Scientist: The target is an Immunity protein 63 domain-containing protein from Bacteroidota.

Target sequence: MIDSEDYKNYVDKTFQFLRTEFSMELGKQNFNGNVFYDIEYKDKDKIISMSLETIENYFQVIIFKLVKGKMPDYDDKAKTLHLSNLSNKIFKTLTKQDFKENKIYFQSIEAKNKTERMILKSAMDLRLCLRNYSFKDETEKKLPWKFWK

Starting minibinder: SRELKREFRRLFRDYERYSRKFERLKDEAEEEPGPGALRKAESALQKAEKAIEDGEEAAKRFDEDDAKLIKEILKALQDVAEEIEELVEELAQ

Colleague: Nothing here is measured; all structures and effects on binding are computed predictions.

Scientist: The binder's Ile73, on helix 3, just grazes target Ile55. Does I73A reduce affinity?

Colleague: No, predicted affinity rises greatly, and this becomes the parent. Ala73 rests against target Phe36, while binder Phe12 gains target Ser51 and Leu52. The smaller side chain may let the helices settle closer.

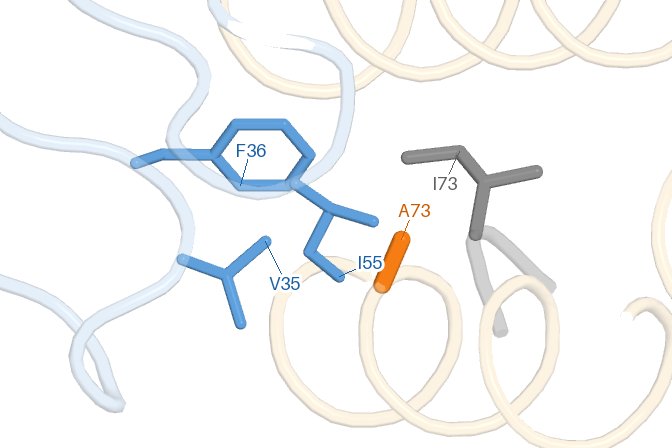
I73A with target Val35, Phe36 and Ile55; close-ups show old side chains gray, new ones orange and target residues blue. Throughout, dashed lines are the polar contacts of just the one model drawn; a bond that most other predictions lack is treated as absent in the text.

Scientist: Binder Phe12, on helix 1, sits among target Phe36, Ser51, Leu52, Glu53, Tyr58 and Gln60. How would F12V change the interaction?

Colleague: It is predicted to weaken it greatly, and no reliable bound arrangement emerges. Valine is probably too short to replace the ring.

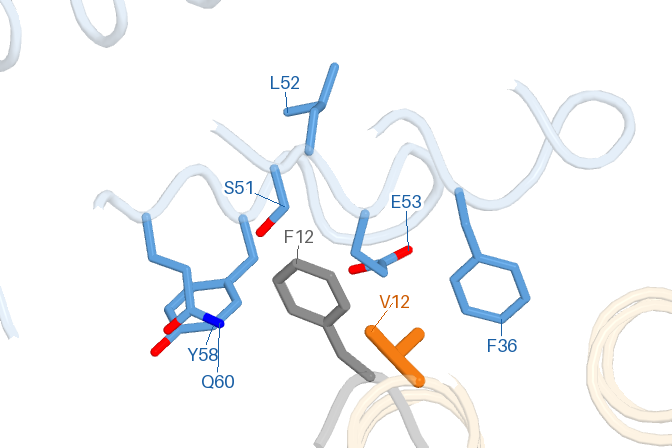
F12V with target Phe36, Ser51, Leu52, Glu53, Tyr58 and Gln60.

Scientist: Next door, binder Arg13 brushes target Tyr74. Does R13I bind more tightly than the parent?

Colleague: No, modelled binding is weaker. Isoleucine also only brushes Tyr74, but binder Glu23 loses its salt bridge to target Lys28 and approaches the like charge of target Glu40, which may explain the loss.

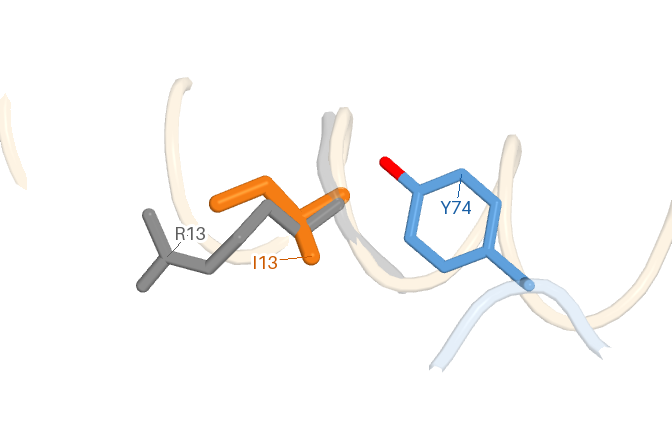
R13I with target Tyr74.

Scientist: On helix 1, binder Leu4 touches target Glu56, and Phe12 occupies its site by target Phe36. Could L4V/F12K weaken the interaction?

Colleague: Yes, the predicted loss is large. Val4 has no lasting contact, and Lys12 keeps only target Phe36 and Glu53. Lost packing at either position could be responsible.

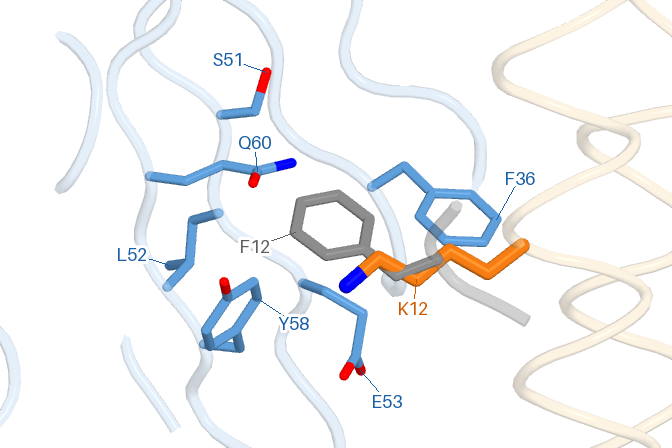
F12K with target Phe36, Ser51, Leu52, Glu53, Tyr58 and Gln60.

Scientist: Would F12I, at that same site, bind better or worse than the parent?

Colleague: Far worse, by prediction, with no dependable placement on the target. Hydrophobicity alone seems insufficient; a branched side chain probably fits poorly where a flat ring lies.

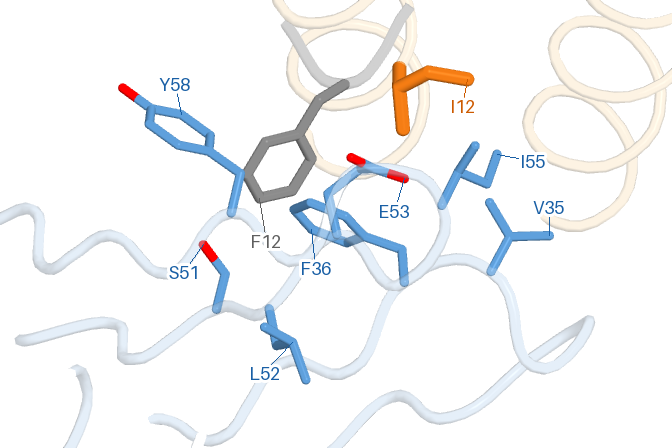
F12I with target residues including Phe36, Ser51, Glu53 and Tyr58.

Scientist: F12D/E16P/A76K replaces that ring along with binder Glu16, which touches target Tyr74 near Asp38, and binder Ala76, which meets target Phe36. Does it reduce affinity?

Colleague: Yes, computed affinity falls sharply, and the bound structure is uncertain. Losing the ring, putting proline in helix 1 and crowding helix 3 with lysine could each hurt.

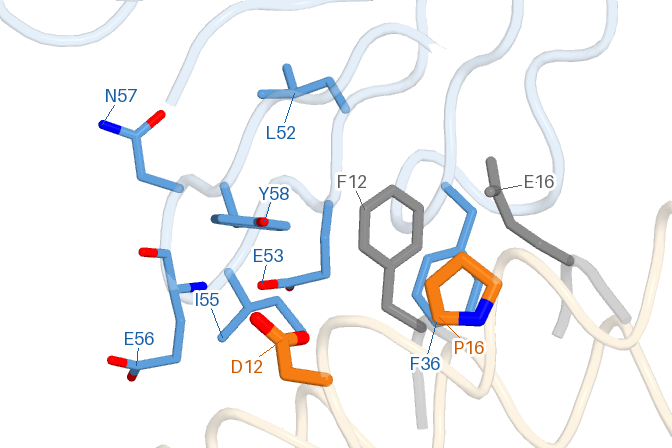
F12D/E16P overlaid on the parent's pose, with target residues including Phe36, Leu52, Glu53 and Tyr58.

Scientist: Binder Arg20 forms salt bridges with target Asp38 and Glu40, hydrogen-bonds to Ser49 and touches Phe64, Met71 and Tyr74. How would replacing it and Phe12, in F12H/R20K, change the interaction?

Colleague: It is expected to strengthen it, and both changes carry forward. His12 retains much of the packing and hydrogen-bonds to target Ser51, while Lys20 keeps both salt bridges and the Phe64 contact. A polar ring may suit this partly polar site, though neither change is isolated.

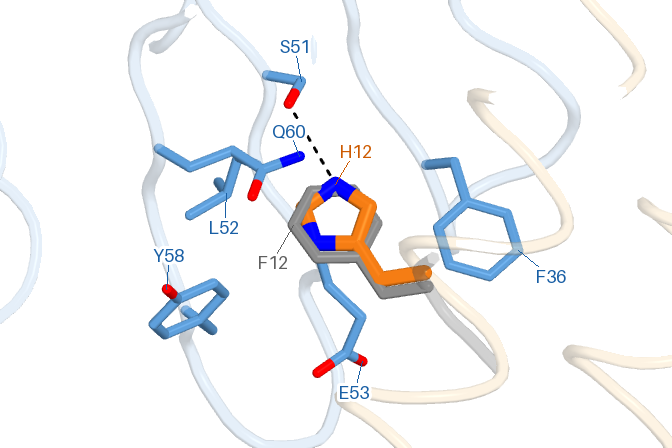
F12H with target Phe36, Ser51, Leu52, Glu53, Tyr58 and Gln60.

Scientist: Binder Arg9 lies against target Tyr58. Binder Tyr15 and Ala76 both touch target Asn32 and Phe36, and the tyrosine hydrogen-bonds to target Asn30. Does R9N/Y15H/A76G bind more tightly?

Colleague: No, predicted binding is much weaker. His15 keeps only Phe36, while Asn9 and Gly76 hardly reach the target. Binder Glu16 gains hydrogen bonds, but the thinner packing apparently outweighs them, and glycine may loosen helix 3.

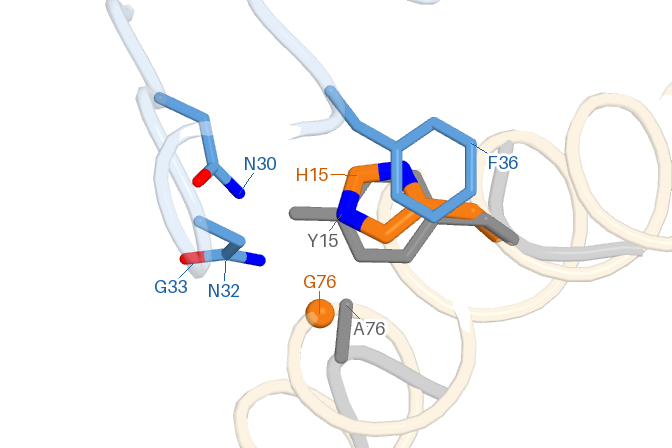
Y15H/A76G with target Asn30, Asn32, Gly33 and Phe36.

Scientist: Binder Phe8, on helix 1, covers target Glu53, Ile55 and Glu56. Could F8L weaken the interaction?

Colleague: Unlikely; predicted binding is similar, so the parent stays. Leucine reaches the same residues, suggesting that this position needs no ring.

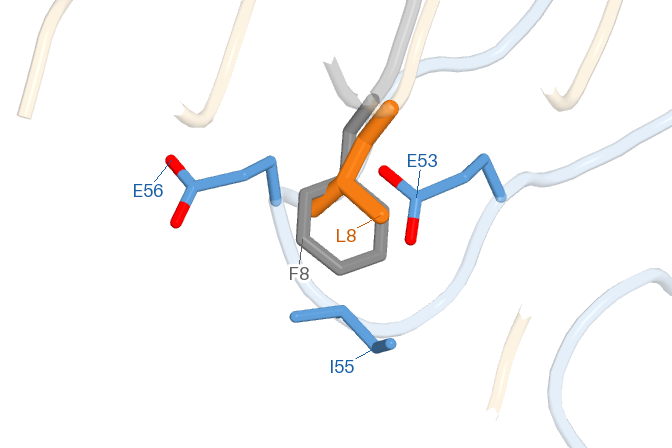
F8L with target Glu53, Ile55 and Glu56.

Scientist: Binder Lys21 scarcely reaches target Asp73. Would K21R bind better or worse?

Colleague: Neither; it is modelled as about the same and is not kept. Arg21 forms a salt bridge with Asp73, but an ion pair with this loop may gain little over contact with water.

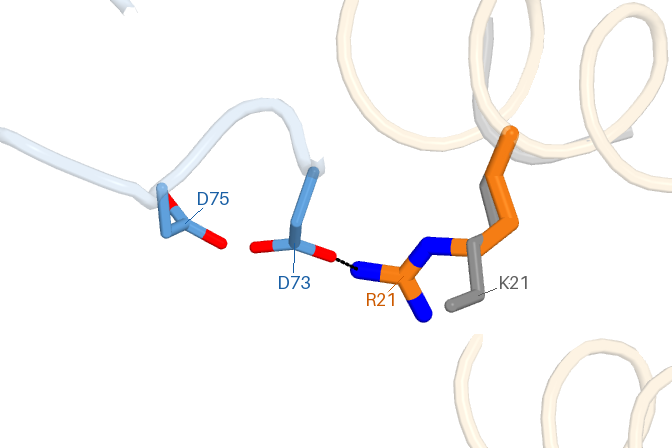
K21R with target Asp73 and Asp75.

Scientist: Binder Glu31, late in helix 1, has a salt bridge to target Lys70. Does E31Y reduce affinity?

Colleague: No, predicted affinity stays about level, and the parent remains. Tyr31 makes no stable contact, so that bridge seems dispensable.

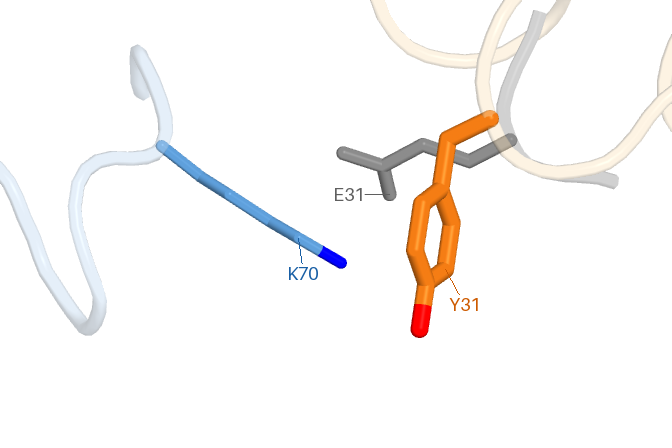
E31Y with target Lys70.

Scientist: Binder Arg24 hydrogen-bonds to the backbone of target Met71, and binder Glu72 skims target Val35 and Ile55. How would R24E/E72R change the interaction?

Colleague: Hardly at all, by prediction, so neither is kept. Glu24 loses the hydrogen bond, while Arg72 settles against Ile55. New salt bridges from binder Asp27 and Glu28 to target Lys28 and Lys70 may help offset the loss.

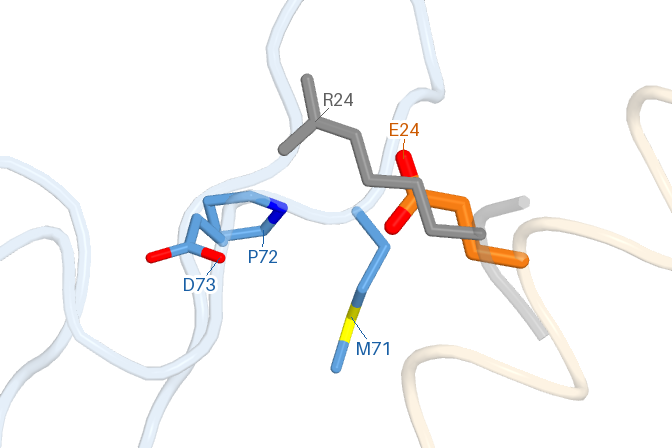
R24E with target Met71, Pro72 and Asp73.

Scientist: Binder Arg13 grazes target Tyr74, and binder Glu16 touches that ring close to the negative target Asp38. On helix 3, Asp79 just reaches target Asn32. Does R13K/E16M/D79N bind more tightly?

Colleague: Yes, predicted binding is tighter, making this the parent. Lys13 lies against Tyr74, Met16 contacts target Asp38, Ser51 and Tyr74, and Asn79 hydrogen-bonds to Asn32. Relieving repulsion at position 16 plausibly helps, but the contributions cannot be separated.

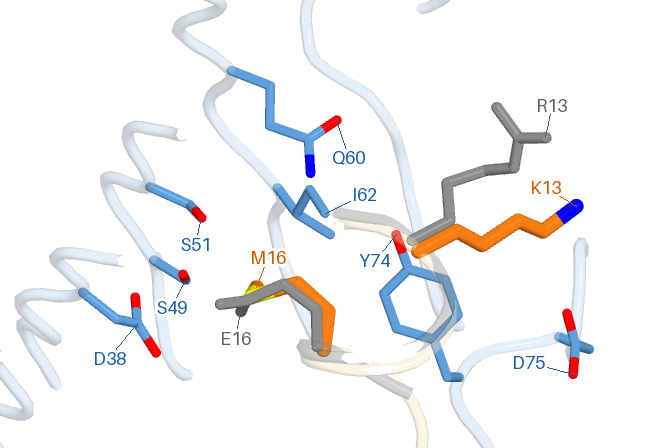
R13K/E16M with target residues including Asp38, Ser51 and Tyr74.

Scientist: Binder Glu28 now touches target Lys70, and binder Glu72 still skims target Val35 and Ile55. Could E28R/E72R weaken the interaction?

Colleague: Unlikely; it is expected to stay similar, and the parent stands. Arg28 has no persistent contact and Arg72 only glancing ones, so both positions appear peripheral.

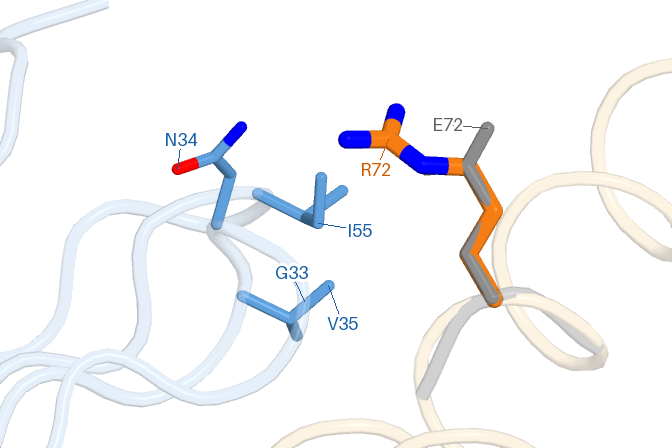
E72R with target Gly33, Asn34, Val35 and Ile55.

Scientist: Binder Arg9 meets target Tyr58, and binder Arg24 holds target Met71. Would R9K/R24H bind better or worse?

Colleague: About the same in the prediction, so it is not adopted. Lys9 keeps Tyr58. His24 hydrogen-bonds to the target backbone at Met71 and Asp73 and touches Pro72, but losses elsewhere, including binder Lys13 against target Tyr74, may cancel any gain.

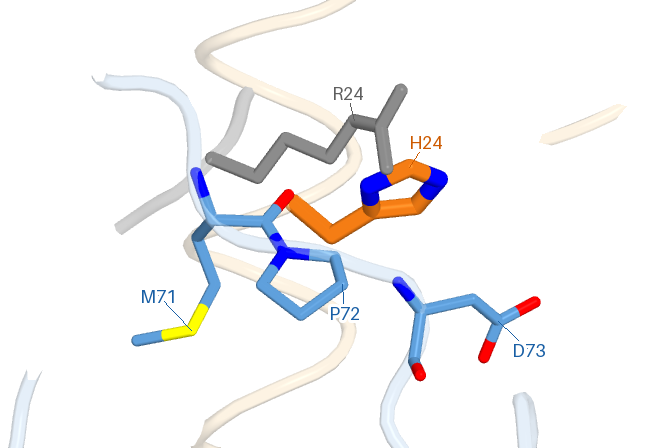
R24H with target Met71, Pro72 and Asp73.

Scientist: Binder Leu4 and Asp27 touch target Glu56 and Lys70 respectively, and binder Glu72 brushes target Val35 and Ile55. Does L4F/D27N/E72F reduce affinity?

Colleague: Yes, computed affinity drops. Phe4 keeps Glu56, but Asn27 and Phe72 make only faint contact. Binder Lys5 loses target Glu56, and binder His12 loses its packing against target Ser51, so the added bulk may shift helix 1.

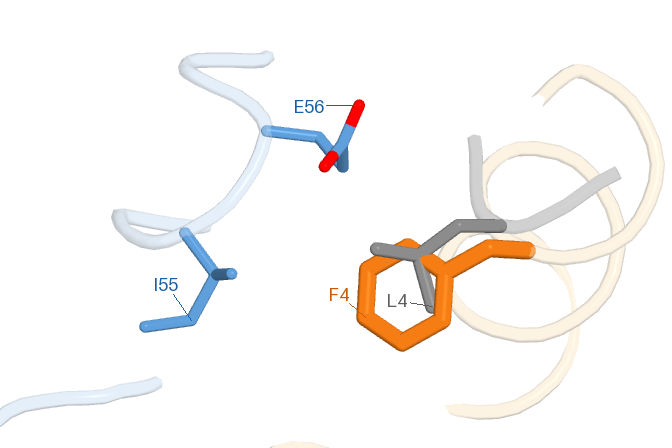
L4F with target Ile55 and Glu56.

Scientist: Which design is best overall?

Colleague: The one carrying F12H/R13K/E16M/R20K/I73A/D79N. It is predicted to bind far better than the start, with a confidently modelled interface.

Its sequence: SRELKREFRRLHKDYMRYSKKFERLKDEAEEEPGPGALRKAESALQKAEKAIEDGEEAAKRFDEDDAKLIKEALKALQNVAEEIEELVEELAQ

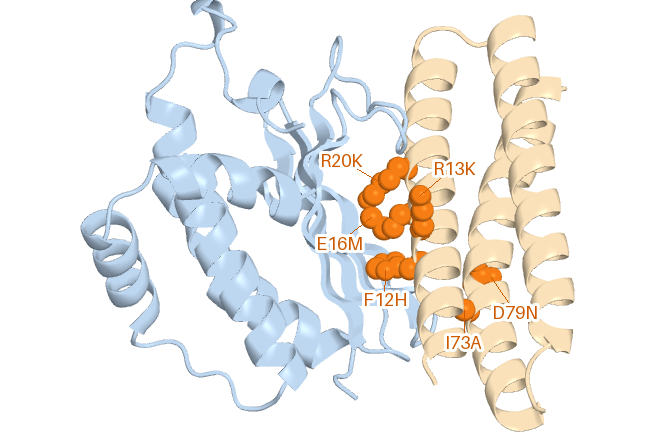
The final complex, with the target pale blue, the binder pale orange and side chains that differ from the start as orange spheres.

Scientist: What does this target want from a binder?

Colleague: The predictions favor helix 1 lying across the target's strands, with a flat ring at binder position 12 beside target Phe36 and Ser51. Phenylalanine or histidine serves, whereas every design with a branched or charged residue there fares far worse. On helix 3, they favor a small alanine at 73 against Phe36.

From combined changes, and so less certainly, they favor binder Tyr15 and Ala76 around target Asn32 and Phe36, an uncharged Met16 beside target Asp38, a positive residue at 20 for target Asp38 and Glu40, and Asn79 bonding to target Asn32. Binder position 8 accepts leucine or phenylalanine, while 13 does better with a long basic side chain than with isoleucine. Proline or glycine in the contacting helices and extra aromatic bulk at the edges appear only in designs predicted to bind worse, and additional salt bridges to the target's loops offer little predicted gain.